# Changing an antibody Fv against aspartate 1-decarboxylase

The target is aspartate 1-decarboxylase from Fibrobacterota: MTRRFLSAKLRDIVVTGAFIDYEGSITLDENYLEQTGILPFEEVHVLNVDTGTRFVTYAIKGKRGSGAVELNGPAAHLGKPGDRIMVLTYAYLTAEDIPHHKPRIVSILPK

The starting Fv, with heavy (HC) and light (LC) chains each numbered sequentially, is: VH: QVQLLESGAELARPGASVKLSCKASGYLSTGPIWQWVRQRPGQGLEWIGAIDLNRDIIRYSQKFKGKATLTADTSSSTASMQLSSLASEDSAVYYCARYWLIGYYWGQGTSVTVSS VL: DIQMTQSPSSLSASLGGKVTITCKANQDMSDYVAWYQHKPGKGPRLLIYYANNLQSGISSRFSGSGSGRDYSFSISNLEPEDAATYYCLQMLSRRITFGGGTKLEIK

Modelled complex:
């Protein structure tokens, strides 16, 4: 039996852009993906602190060092630049893995 | 001070090329997008194209494909537009803009005059 | 393609008066509409962002309202320096779209 656990959490980030003209996704600075272990095209949950919205999309790679946090496609209706968000991933763990599991939680402070 | 500084006025002959530039400072020195528009005498603002720096995508209005070439240099926070094969209808004021959170912030414009 | 239909194309109004300009989109904009003032020799200046938020340093005589497809912009207590062309701008897509503009004259 497997159970779903928090795998990664990227917190204290601010939306830097929102645009409807790409396919639905969230663009994240490559440094953020590396620090959390989130992979390109991995399913992510986005929580918008300022609107209370929670939605599911996938991550795509943004230019390293850009600070990019962009809502693309239909996600552009779910937040605005300047909104504070969190990005979460989940993993399926077996009973054997659960006691050893340590989620990756990364805080990015606004500049 | 936060500013977009556009290059100086250009006077060109038909068939020539000019290169316009725009430099951002302060918080405008970072951001995902540069925009370019123009205003011909007696007309509204007309979109030329945009650079999406985070995706390395450049988009042009159909009217300006082959006419305008957009580039940007992130290290100097500078965007450039080259206009080629200039004609009298290209006489206009050209504006750059930089995306920042709540909107676009615009330069003061560069006048391009094409005359024989 | 996102279209912004701005009206009227021109206005003439007296000092101390009030004017209202409208902008209608061809789809829901989720408040991704801004209002700009444009004077000759200067770049467009941001007045209102996200439909109804006043930009820092801009007089409270300027205001915006609306949602969905229908947006409005008003100037109260008109002053001589308000003579300008005003534009709505959509920012929902990476390609921006301006309305046709409204030239305001003060008499």
């Amino acid at each position: 039996m497997t159970r779903r656990f928090l795998s990664a959490k990227l917190r204290d980030i601010v939306v830097t852009g929102a645009f409807i003209d790409y396919e639905g996704s969230i663009t994240l600075d490559e440094n953020y993906l590396e620090q959390t272990g989130i992979l390109p095209f991995e399913e992510v949950h986005v929580l918008n602190v300022d609107t209370g919205t929670r939605f599911v999309t996938y991550a795509i790679k943004g230019k390293r060092g850009s600070g990019a946090v962009e809502l693309n496609g239909p996600a552009a209706h779910l937040g605005k630049p300047g909104d504070r968000i969190m990005v979460l991933t989940y993993a399926y763990l077996t009973a054997e893995d659960i006691p050893h599991h340590k989620p990756r939680i990364v805080s990015i402070l606004p500049k | 001070q936060v500013q977009l500084l556009e290059s100086g006025a250009e006077l060109a002959r038909p068939g020539a090329s000019v290169k316009l530039s725009c430099k951002a400072s302060g918080y405008l020195s970072t951001g995902p997008i540069w925009q370019w528009v123009r205003q011909r005498p007696g007309q509204g603002l007309e979109w030329i194209g945009a650079i999406d720096l985070n995706r390395d995508i450049i988009r042009y209005s159909q009217k300006f494909k082959g006419k305008a070439t957009l580039t940007a240099d992130t290290s100097s926070s500078t965007a450039s537009m080259q206009l080629s094969s200039l004609a009298s209808e290209d006489s206009a004021v050209y504006y750059c803009a930089r995306y920042w959170l709540i909107g676009y912030y615009w330069g003061q414009g560069t006048s391009v005059t094409v005359s024989s | 393609d996102i279209q912004m239909t701005q009206s009227p194309s021109s206005l003439s109004a007296s000092l101390g008066g009030k004017v209202t300009i409208t902008c209608k989109a061809n789809q829901d904009m989720s408040d991704y509409v801004a209002w700009y003032q444009h004077k000759p020799g200067k770049g467009p200046r941001l007045l209102i962002y996200y439909a109804n938020n006043l930009q820092s340093g801009i007089s409270s005589r300027f205001s915006g309202s609306g949602s969905g497809r229908d947006y409005s912009f008003s100037i109260s207590n008109l002053e001589p320096e308000d003579a300008a062309t005003y534009y709505c701008l959509q920012m929902l897509s990476r390609r921006i779209t301006f309305g046709g503009g409204t030239k305001l004259e003060i008499k």

All structures and binding outcomes here are computed predictions, not laboratory measurements.

## 1. LC p.Tyr32Asn

LC Tyr32, in CDR-L1, rests against target Ala18, Lys80 and Pro81 and hydrogen-bonds to the backbone of Ala76 and Gly79. Does the asparagine mutant retain less affinity than its parent, the best design so far?

No, it is predicted to retain about the same, and the parent stays. Asparagine makes no lasting contact, and HC Tyr99 loses touch with target Gly17. The tyrosine apparently contributes less than its contacts suggest.

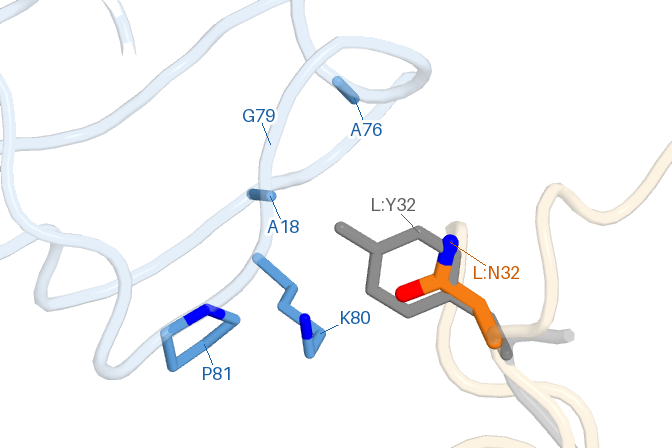
LC p.Tyr32Asn near target Ala18, Ala76, Gly79, Lys80 and Pro81, with the old side chain gray, the new one orange and target residues blue. The close-ups each come from a single predicted structure, whose polar contacts are dashed; the description keeps to bonds found in a majority of the models.

## 2. HC p.Tyr99Ala

HC Tyr99, in CDR-H3, lies against target Gly17 and Phe19. Does binding rise with alanine here?

No, predicted binding falls sharply, and tyrosine stays. The mutant cannot be placed reliably on the target, so its contacts are unknown. A methyl group probably cannot replace a broad ring against Phe19.

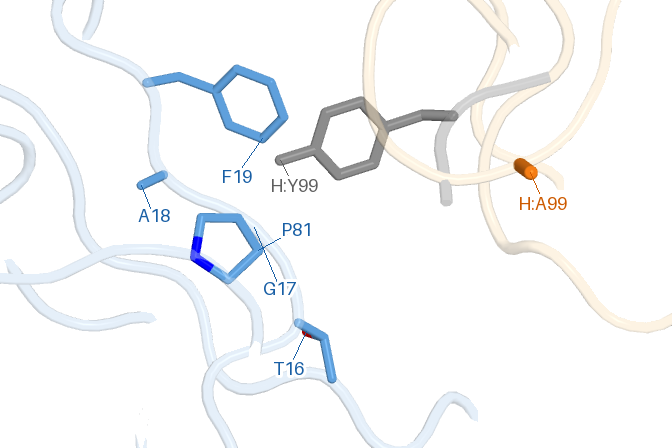
HC p.Tyr99Ala overlaid on the parent's pose, with target Thr16, Gly17, Ala18, Phe19 and Pro81.

## 3. HC p.Arg55Leu

HC Arg55, in CDR-H2, leans on target Tyr22. Imagine leucine in its place: how would affinity compare?

Predicted affinity is higher, and this mutant becomes the parent. Leucine touches target Tyr22 and Thr27, while HC Arg59 gains a hydrogen bond to the target's Asp21 backbone and HC Tyr99 leaves Gly17. Arginine had no salt bridge here, so a compact nonpolar side chain plausibly suits the aromatic neighbor better.

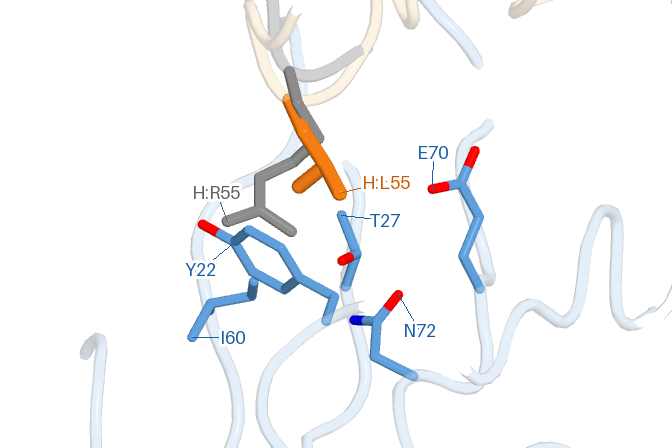
HC p.Arg55Leu with target Tyr22, Thr27, Ile60, Glu70 and Asn72.

## 4. LC p.Tyr50Leu

LC Tyr50, in CDR-L2, sits against target Pro81. Would the leucine mutant bind more weakly or more strongly?

Probably neither: the predictions are roughly equal, and the parent stands. Leucine only grazes target Lys80 and Pro81, while LC Leu92 picks up target His77. The tyrosine ring seems dispensable.

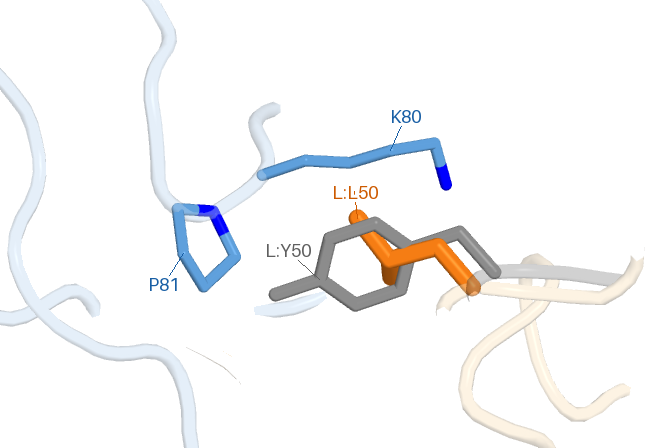
LC p.Tyr50Leu with target Lys80 and Pro81.

## 5. LC p.Ser30Tyr

LC Ser30, in CDR-L1, hydrogen-bonds to target His77 and has a backbone hydrogen bond with Lys80. Does tyrosine improve the fit?

No, modelled binding worsens, so serine stays. Tyrosine touches His77 but forms neither bond. HC Arg59 also loses its salt bridge to target Asp21, although HC Tyr99 regains target Gly17 and LC Arg94 bonds to target Asn72. A small polar group likely fits this spot better than a bulky ring.

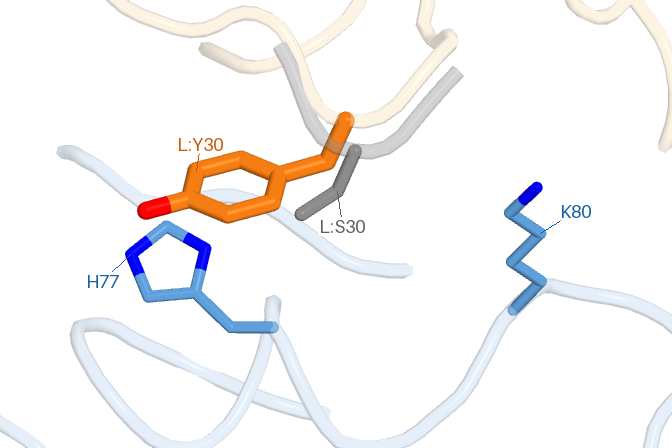
LC p.Ser30Tyr with target His77 and Lys80.

## 6. LC p.Tyr32His

LC Tyr32 still contacts target Ala18, Lys80 and Pro81 and bonds to the Ala76 and Gly79 backbone. Does the histidine mutant retain less affinity than the parent?

No, it is predicted to hold more, and it becomes the parent. Histidine keeps Ala18 and the backbone bonds. HC Leu53 gains a backbone hydrogen bond with target Lys63, LC Ser30 settles against target His77, and LC Leu92 meets target Ala76. Perhaps histidine reaches bonding partners that asparagine misses, while fitting more easily than tyrosine.

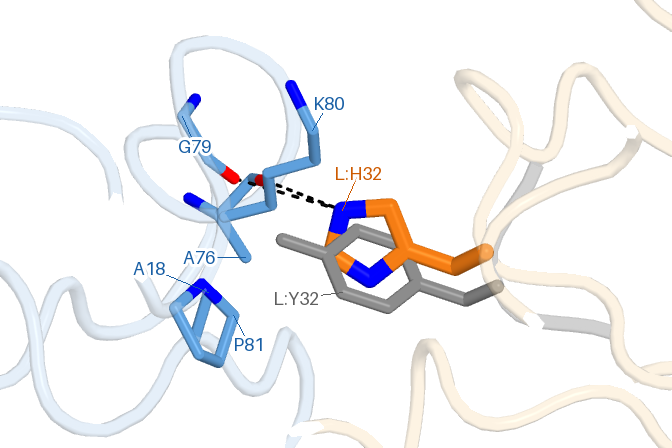
LC p.Tyr32His with target Ala18, Ala76, Gly79, Lys80 and Pro81.

## 7. HC p.Ile102Gly

HC Ile102, in CDR-H3, has no persistent contact with the target. Does binding rise with glycine?

No, the prediction stays flat, and isoleucine is kept. Glycine just brushes target Pro81, HC Tyr99 recovers target Gly17, and LC His32 loses its bond to target Gly79. This side chain appears to matter little to the interface.

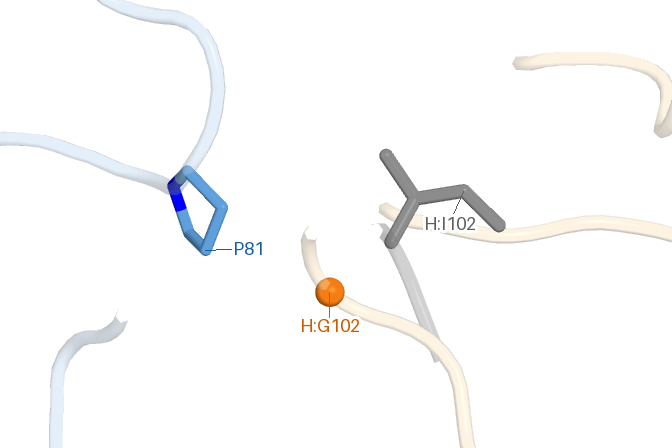
HC p.Ile102Gly with target Pro81.

## 8. HC p.Asp56Glu

HC Asp56, in CDR-H2, forms a salt bridge with target Lys63. Suppose only this acid is lengthened to glutamate: how would affinity compare?

Predicted affinity is comparable, and the parent remains. Glutamate finds no steady partner, and HC Leu53 also loses its bond with Lys63. These links may be worth little, as is common for exposed polar contacts that compete with water.

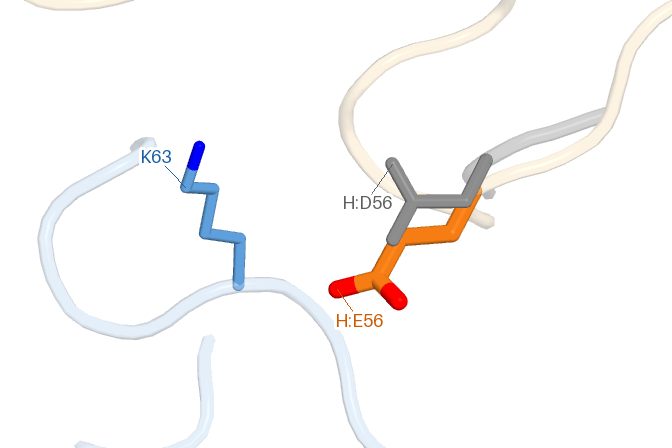
HC p.Asp56Glu with target Lys63.

## 9. LC p.Arg94Glu

LC Arg94, in CDR-L3, lies against target Phe19 and Asp21, holding Asp21 through a salt bridge and a backbone hydrogen bond. Would the glutamate mutant bind more weakly or more strongly?

More weakly, the prediction says, so arginine stays. Glutamate keeps the packing and backbone bond and adds a hydrogen bond to target Tyr22, but it puts negative charge beside Asp21. LC Ser93 gains a bond to Asp21, while HC Arg59 loses its salt bridge there, HC Ile57 leaves Tyr22, and HC Leu53 releases target Lys63. Trading attraction for repulsion is the likely cause.

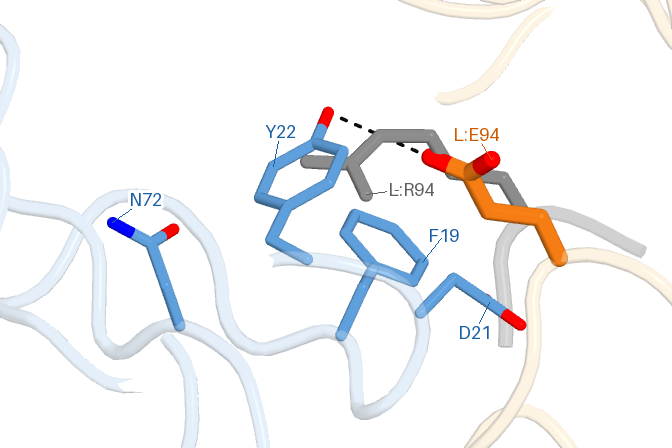
LC p.Arg94Glu with target Phe19, Asp21, Tyr22 and Asn72.

## 10. LC p.Tyr50His

In the current parent, LC Tyr50 touches target Lys80 and Pro81. Does histidine complement this surface better?

Yes, predicted binding improves, and the change is carried forward. Histidine touches the same residues, so the contacts do not explain the gain. Its smaller ring may sit more comfortably while keeping the packing that leucine mostly lacks.

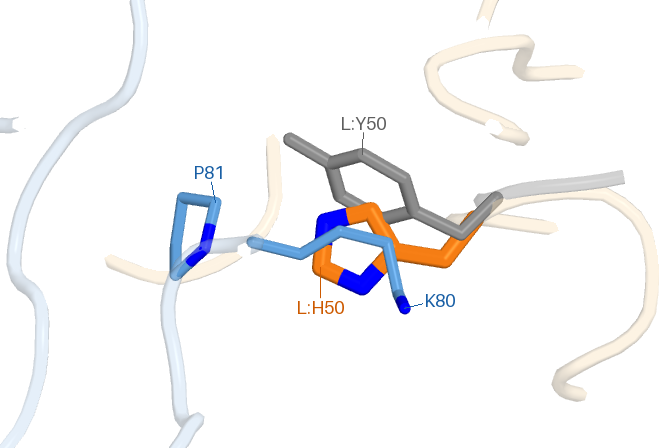
LC p.Tyr50His with target Lys80 and Pro81.

## 11. HC p.Pro32Met

HC Pro32, in CDR-H1, makes no regular contact with the target. Does the methionine mutant retain less affinity?

No, computed affinity is about the same, and proline stays. Methionine reaches target Lys63 and Ser66, and HC Asn54 gains a hydrogen bond to Ser66. Added contact with this polar patch seems to bring little net benefit.

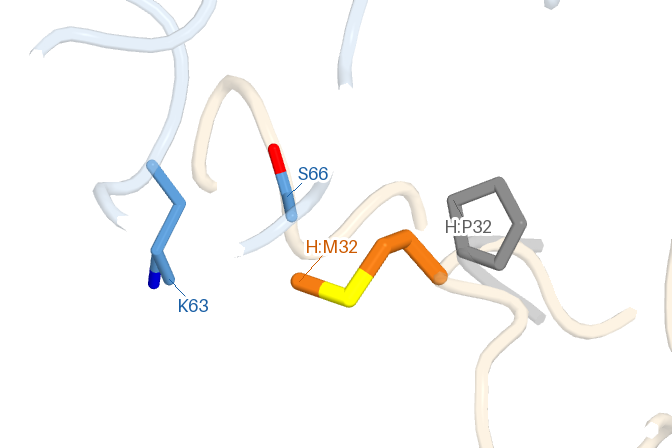
HC p.Pro32Met with target Lys63 and Ser66.

## 12. LC p.Met91Tyr

LC Met91, in CDR-L3, only skims target Ala18 and Phe19. Does binding rise with tyrosine?

No, it is predicted to fall, and methionine is retained. Tyrosine's contact is equally faint, while LC His32 loses its bond to the target's Ala76 backbone and LC His50 comes off target Pro81. The rigid ring may displace neighboring binder loops.

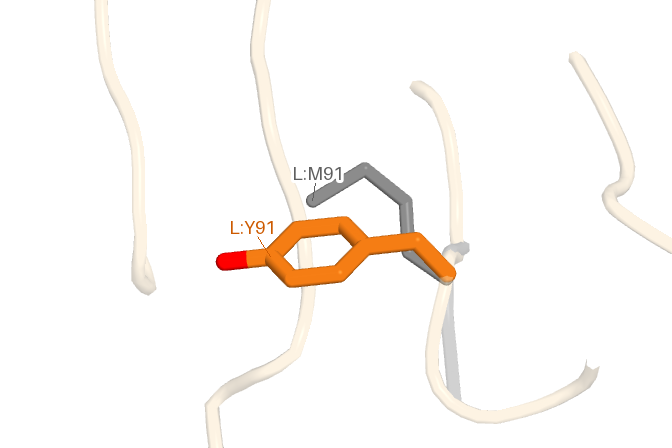
Close-up of LC p.Met91Tyr, with no target residue near enough to be drawn.

## 13. LC p.Met29Ile

LC Met29, in CDR-L1, has no stable contact with the target. Picture isoleucine there: how would affinity compare?

Modelled affinity is roughly unchanged, and the parent stands. Isoleucine does not engage the target either, so this exchange of nonpolar residues probably leaves the binding surface intact.

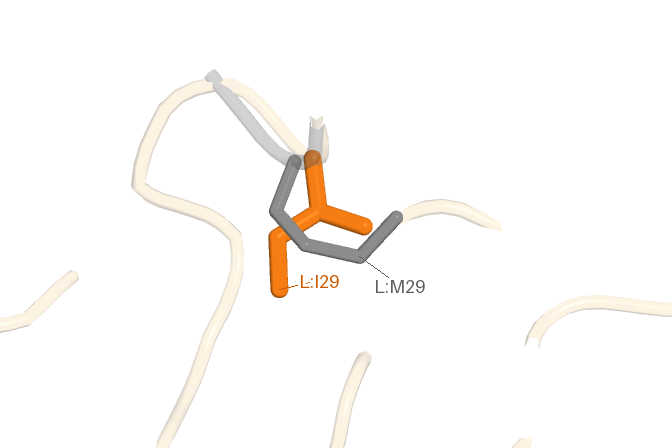
Close-up of LC p.Met29Ile, with no target residue near enough to be drawn.

## 14. LC p.Leu92Phe

LC Leu92, in CDR-L3, nestles against target Ile20 and Ala76, and its backbone hydrogen-bonds to that of Ile20. Would the phenylalanine mutant be weaker or stronger?

Weaker, by prediction, so leucine stays. Phenylalanine keeps these contacts and adds target His77, which LC Ser30 no longer rests against. HC Thr74 bonds to target Lys63 as HC Leu53 lets go, and LC Ser93 touches target Asp21. The larger ring may crowd the space by His77.

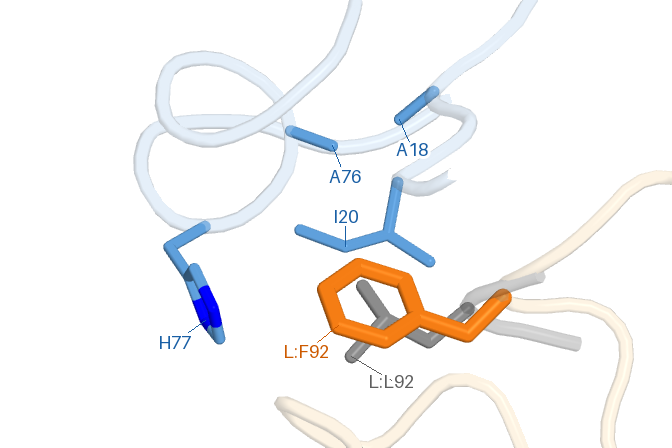
LC p.Leu92Phe with target Ala18, Ile20, Ala76 and His77.

## 15. HC p.Leu55Pro

HC Leu55 rests on target Tyr22. Does proline improve the fit?

No, predicted binding worsens greatly, and leucine is kept. Proline still touches Tyr22, but HC Asn54 loses its hydrogen bond to target Glu70 and HC Leu53 its bond with target Lys63. HC Asp52 also moves away from the like-charged Glu70. Proline restricts the backbone and has no amide hydrogen, so it probably distorts CDR-H2.

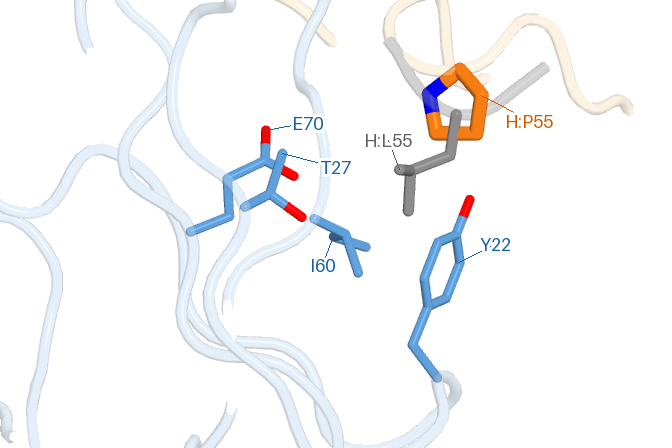
HC p.Leu55Pro with target Tyr22, Thr27, Ile60 and Glu70.

## What this target wants

The best design carries HC p.Arg55Leu + LC p.Tyr32His + LC p.Tyr50His. It has a confidently modelled interface and is predicted to bind far better than the start.

Its sequence is: VH: QVQLLESGAELARPGASVKLSCKASGYLSTGPIWQWVRQRPGQGLEWIGAIDLNLDIIRYSQKFKGKATLTADTSSSTASMQLSSLASEDSAVYYCARYWLIGYYWGQGTSVTVSS VL: DIQMTQSPSSLSASLGGKVTITCKANQDMSDHVAWYQHKPGKGPRLLIYHANNLQSGISSRFSGSGSGRDYSFSISNLEPEDAATYYCLQMLSRRITFGGGTKLEIK

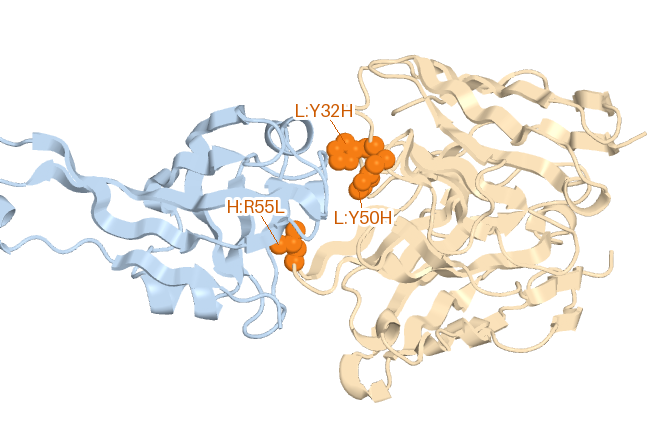
The final complex, with the target pale blue, the binder pale orange and side chains that differ from the start as orange spheres.

Around target Phe19 to Tyr22, the predictions favor a large ring at HC Tyr99 against Phe19, a nonpolar HC Leu55 against Tyr22, and a positive LC Arg94 beside Asp21. HC Ile33, Ile57 and Arg59 also contact this stretch, though they are untested.

Around target Ala76 to Pro81, they favor modest size: LC Ser30 bonding to His77, LC His32 bonding to the Ala76 and Gly79 backbone, LC His50 against Lys80 and Pro81, and LC Leu92 between Ile20 and Ala76.

They disfavor bulky aromatics at LC 30, 91 and 92, an acid at LC 94, alanine at HC 99 and proline at HC 55. Gaining or losing contacts near target Lys63 and Ser66 makes little predicted difference by itself.